Mutations in a minibinder against XisI

Target, XisI from Cyanophyceae: MERLEYYRECIQKLLMEYSQGKTIDGEIDIEIIFDTQRDRYLLVNLGWNEHRRIYNCILHLEIKNGQIWIQRNQTDIKIAEKLVEIGIPKQDIILGLQPVYVREDTGFGVA

Starting binder, 87 residues: GKEEKEKRIIEFLFDNNMIDWDPIKKKNPELYEIIKKLLQLGPEEGYEYVKENPEVLEKLSLKEILEYIKNPKLVKRLVEDFEKSLQ

Predicted structure:
Amino acid sequence: MERLEYYRECIQKLLMEYSQGKTIDGEIDIEIIFDTQRDRYLLVNLGWNEHRRIYNCILHLEIKNGQIWIQRNQTDIKIAEKLVEIGIPKQDIILGLQPVYVREDTGFGVA
Amino acid sequence: GKEEKEKRIIEFLFDNNMIDWDPIKKKNPELYEIIKKLLQLGPEEGYEYVKENPEVLEKLSLKEILEYIKNPKLVKRLVEDFEKSLQ
Repeated sequence: MERLEYYRECIQKLLMEYSQGKTIDGEIDIEIIFDTQRDRYLLVNLGWNEHRRIYNCILHLEIKNGQIWIQRNQTDIKIAEKLVEIGIPKQDIILGLQPVYVREDTGFGVA
Repeated sequence: GKEEKEKRIIEFLFDNNMIDWDPIKKKNPELYEIIKKLLQLGPEEGYEYVKENPEVLEKLSLKEILEYIKNPKLVKRLVEDFEKSLQ
């Protein structure tokens, strides 16, 4: 299996598993948005919490130049650590949600 | 002002989710549930929720939250950046 296709499968599986195990109180759904052609993978909270309109991307992963970018993580999931556990090298995981000077100290890729 | 600074604290927390959730969940489950709810609401609605529920703000201890970030060098940098953003 090609490395890039393996990364796509890992991301989709991880995000699908999160979306299935989560229930949000009230009228909030998790929208699953996977674009395998552009390698963009999002989960979005959509709905209402009482009078509050909820429209909030809670997970945004993408693949750029053979590396997995974590652009947003509003969950309690250790995404980067889980990717390492399934065999993805740390240098191929970029914490895009952090500025570059923070990434230098994490042990993950800097890009 | 003070209200703008509070909004920036909440936004900064949301954008820097490097928190080790297991110790918080075990040691301070109330704080864990508050943070989890704020993250699900998003930064704008999370801030409005805190404004409407000031007792939640009393329970949001940035000092305590920083203790749950695994990387001490990262904590130091985050504190410095936060202090600069308040000036």

The site on the target included strand residues N45, I54, N56 and N73, loops spanning N49 to R53, Q74 to K78 and L97 to P99, and a helix bearing Y101, V102 and D105. All structures and binding effects described here were computed, and none was observed experimentally.

The first candidate, K37A, shortened a binder lysine that only grazed target N49. Predicted affinity was about the same, so the start remained the best design so far. The alanine brushed target I24, and the lysine had probably contributed little.

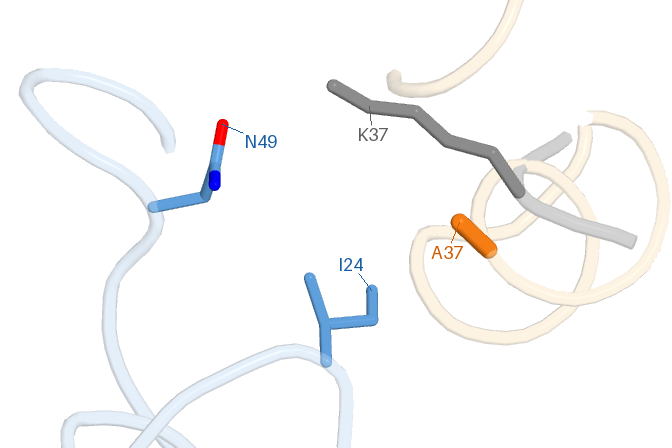
K37A near target I24 and N49, with the old side chain gray, the new one orange and target residues blue. Dashes in these pictures mark polar contacts in a single prediction; the text follows the consensus of the predictions, so the two can differ.

W21D replaced a tryptophan in binder helix 2 that rested against target D76. Predicted affinity was lower, and the mutation was dropped. No reliable pose emerged, but losing a broad ring and placing a negative charge near another aspartate could both have hurt.

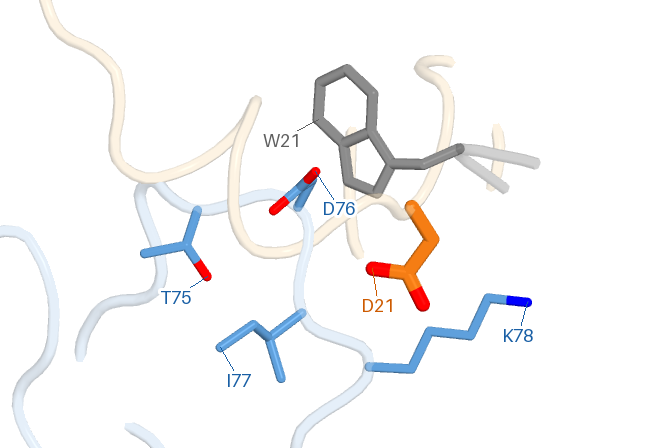
W21D laid onto the earlier pose, with target T75, D76, I77 and K78.

L41S changed a leucine in binder helix 3 that lay against target N49 and I54. This candidate was predicted to bind more weakly and was set aside. Its placement was uncertain, though a small polar serine would presumably cover I54 poorly.

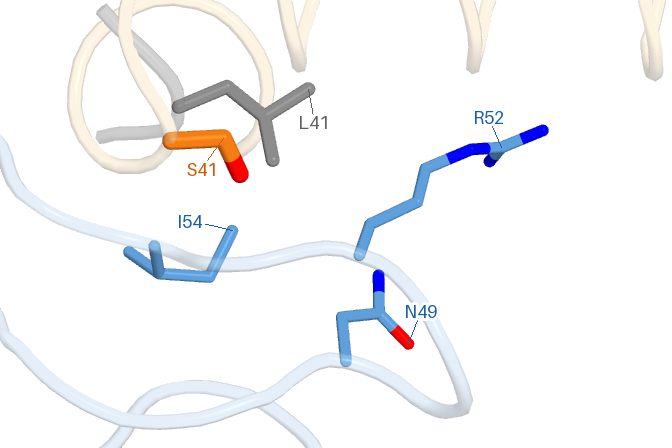
L41S with target N49, R52 and I54.

N17R altered a binder loop asparagine that hydrogen-bonded to the backbone of target N73 and T75. Predicted affinity hardly moved, and the start was retained. The arginine lay along target L95 and L97 instead, perhaps making up in nonpolar contact for the lost bonds.

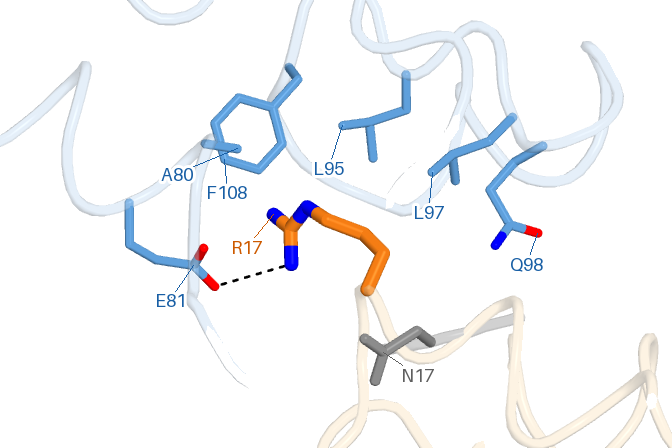
N17R near target L95, L97 and Q98, with the old binder laid onto the new pose.

W21F/L39M changed the tryptophan on target D76 and a helix 3 leucine that touched target Q74 and bonded through its backbone to target N56. The pair was predicted to bind more tightly and became the best design so far. Phenylalanine stayed against D76, while methionine kept the leucine's contacts and also reached target T75. Its longer, flexible chain may have fitted that loop better, but neither mutation was tested alone.

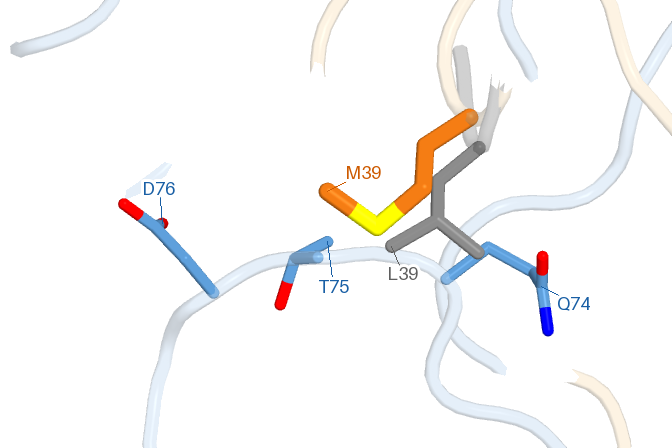
L39M with target Q74, T75 and D76.

E83I replaced a glutamate in binder helix 7 that had no lasting contact with the target. Predicted affinity was essentially unchanged, and it was not kept. The isoleucine also stayed clear of the target, which probably explained the lack of effect.

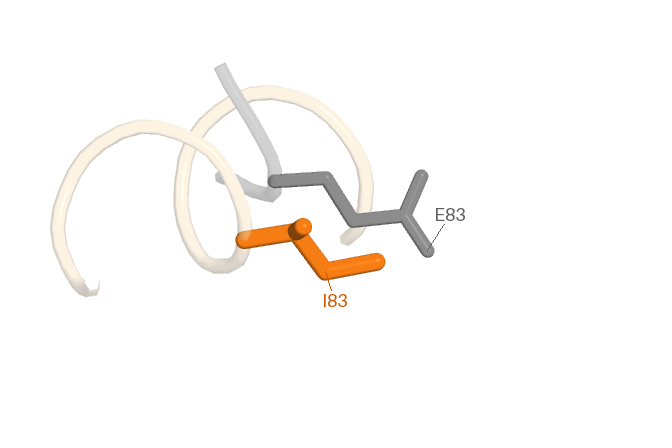
E83I, with no target residue close enough to draw.

N16R changed an asparagine in binder helix 1 whose backbone hydrogen-bonded to target Q98. Predicted affinity was higher, making this the best design so far. The arginine kept that bond, and elsewhere binder E45, E52 and L78 picked up contacts with target I54, H51 and P99, respectively. The local contacts did not explain the gain.

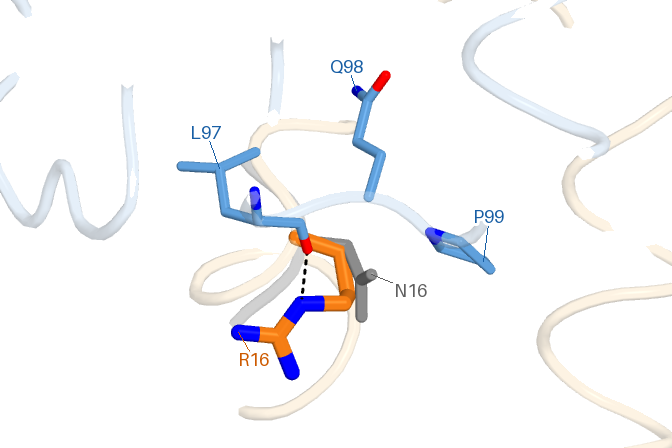
N16R with target L97, Q98 and P99.

D20R/L41T altered a binder loop aspartate salt-bridged to target K78, along with the leucine on target N49 and I54. Predicted affinity was far lower, and both were discarded. The arginine found no stable partner, the threonine only skimmed target N56, and binder Y49 and E52 lost contacts with target R52 and H51. Either the charge reversal or the loss of nonpolar bulk could have been responsible.

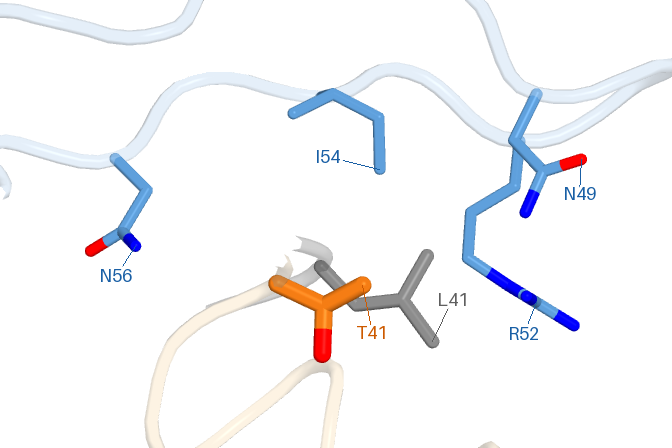
L41T with target N49, R52, I54 and N56.

F14H replaced a phenylalanine in binder helix 1 that leaned on target Q74. The candidate was predicted to bind more weakly and went no further. Histidine made only faint contact with target N73 and Q74, and its more polar ring may have suited the position less well.

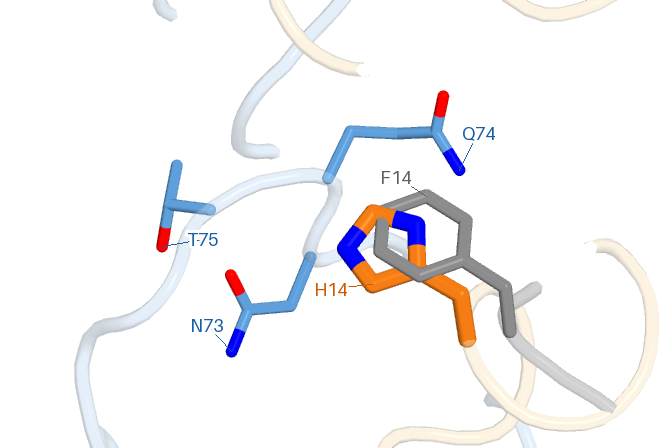
F14H with target N73, Q74 and T75.

N17L/L41I changed the loop asparagine, by then resting on target L97, and the leucine on target N49 and I54. Predicted affinity was lower, so neither was carried forward. Leucine 17 scarcely reached target Q98, and isoleucine 41 held I54 but not N49. Branching close to the backbone may have limited the isoleucine's reach, although either mutation could have caused the drop.

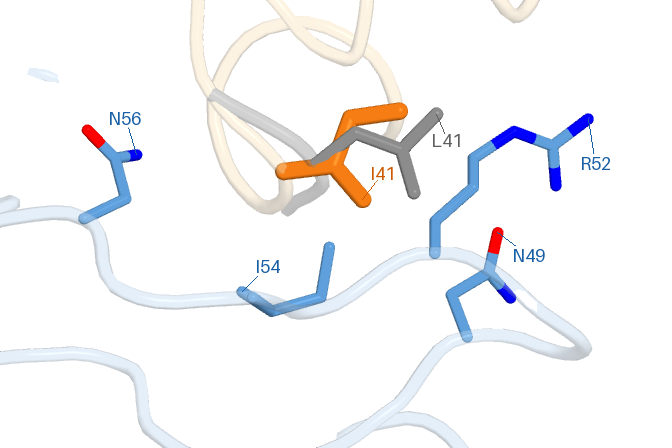
L41I with target N49, R52, I54 and N56.

L41E/R77M changed that same leucine and a helix 7 arginine lying against target Y101. The pair was predicted to bind far more weakly and was rejected. Yet the glutamate touched target I54, hydrogen-bonded to N49 and formed a salt bridge with R52, while the methionine stayed on Y101. Stripping water from a charge beside I54 may have cost more than the new bonds returned, but an effect of R77M could not be excluded.

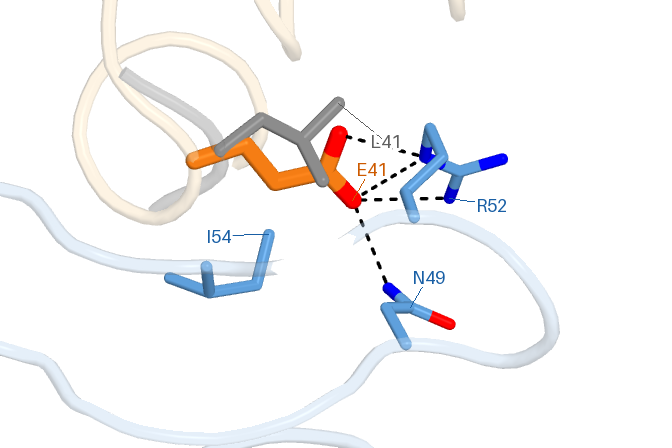
L41E with target N49, R52 and I54.

F14L/N17Q replaced the phenylalanine on target Q74 and the asparagine on target L97. With higher predicted affinity, it became the best design so far. The glutamine touched target N73 and L97 and hydrogen-bonded to the backbone of N73 and T75, as the asparagine had at the start. Its extra length may have allowed both roles, though the credit belonged to the pair. Leucine 14 touched the target as lightly as histidine had, so lost contact alone might not account for the F14H result.

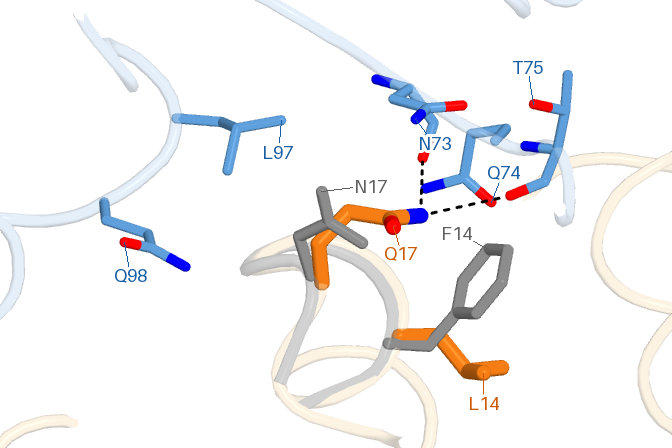
N17Q and F14L with target N73, Q74, T75, L97 and Q98.

Q40S/S61T changed a helix 3 glutamine that touched target I28 and bonded through its backbone to target N45, plus a binder loop serine with no persistent target contact. Predicted affinity stayed level, and the pair was not adopted. Serine 40 gave up I28 but added hydrogen bonds to target N45 and N56, possibly an even trade. Threonine 61 remained out of contact.

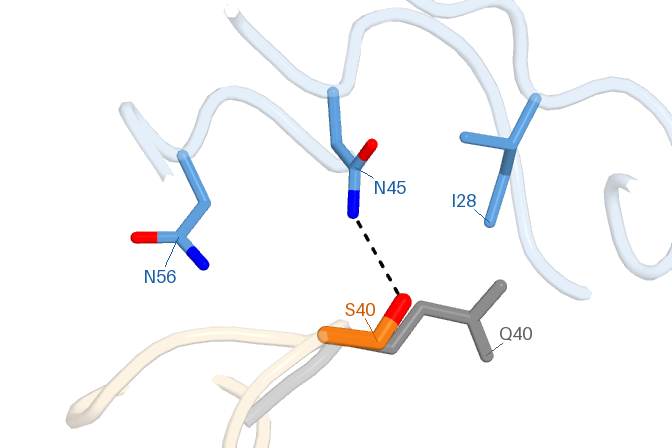
Q40S with target I28, N45 and N56.

M39S shortened the methionine that lay across target Q74 and T75 and bonded to N56. Predicted affinity was far lower, and methionine was retained. Serine preserved the backbone bond but lost both other contacts, while binder Q40 and E45 let go of target N45 and I54. The side chain's bulk therefore seemed to help seat this part of the binder.

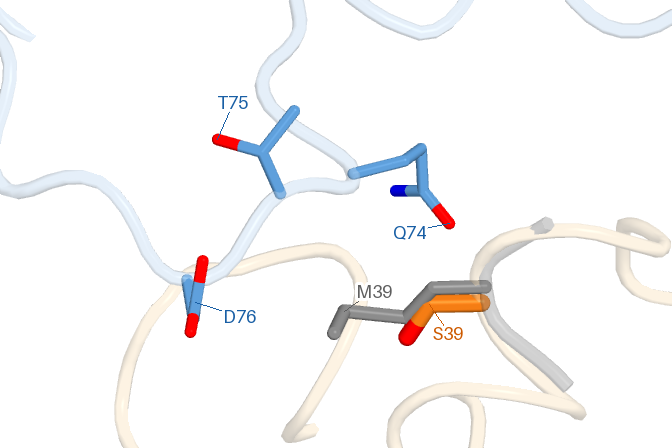
M39S with target Q74, T75 and D76.

L74S replaced a leucine in binder helix 7 that met target Y101, V102 and D105. It was predicted to bind about as tightly, leaving the best design so far in place. Serine still touched all three and added hydrogen bonds to D105, which may have offset its smaller surface.

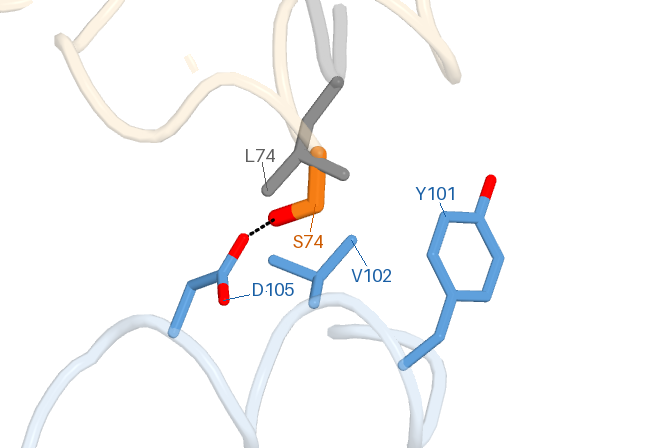
L74S with target Y101, V102 and D105.

L41M changed the leucine on target N49 and I54. Predicted affinity was similar, and leucine stayed. Methionine preserved both contacts, presumably because it offered comparable nonpolar bulk.

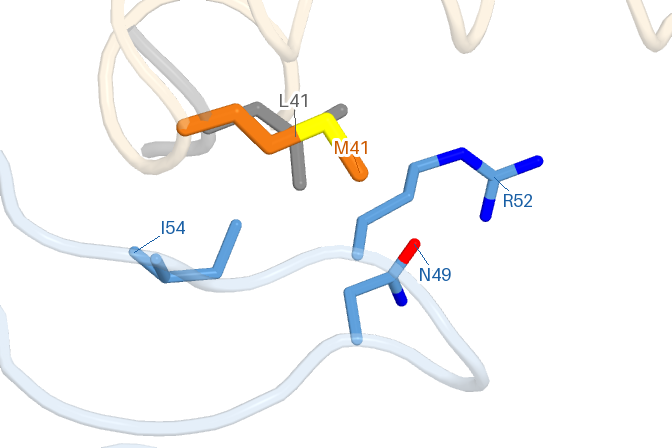
L41M with target N49, R52 and I54.

The best design overall carried F14L/N16R/N17Q/W21F/L39M. It had a confidently modelled interface and was predicted to bind much more tightly than the start.

Final binder: GKEEKEKRIIEFLLDRQMIDFDPIKKKNPELYEIIKKLMQLGPEEGYEYVKENPEVLEKLSLKEILEYIKNPKLVKRLVEDFEKSLQ

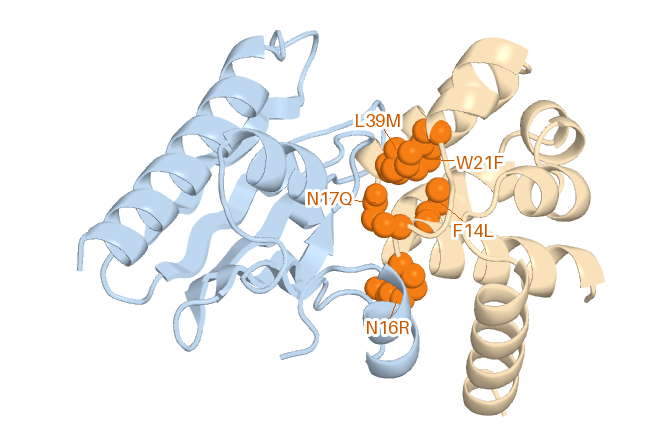
The final complex, with the target pale blue, the binder pale orange and side chains that differ from the start as orange spheres.

The predictions favored substantial nonpolar side chains at three binder positions: an aromatic ring at 21 against target D76, methionine at 39 across target Q74 and T75, and leucine or methionine at 41 against target N49 and I54. They also favored arginine at 16 and, as a pair, leucine at 14 with a glutamine at 17 that reached the target backbone. Around these, binder D22 and Y32 bonded to target K78 and D76, binder Y49 and E52 engaged target R52, and binder helix 7 covered target Y101 and V102, although most of these contacts went untested. Binder positions 37, 40, 61, 74 and 83 tolerated the substitutions tried.

The predictions argued against serine at 39 or 41, aspartate at 21 and histidine at 14. Threonine, isoleucine and glutamate at 41, leucine at 17, arginine at 20 and methionine at 77 were also suspect, but appeared only in double mutants. Overall, the modelled interface favored keeping nonpolar cover at 21, 39 and 41 over exchanging it for polar groups.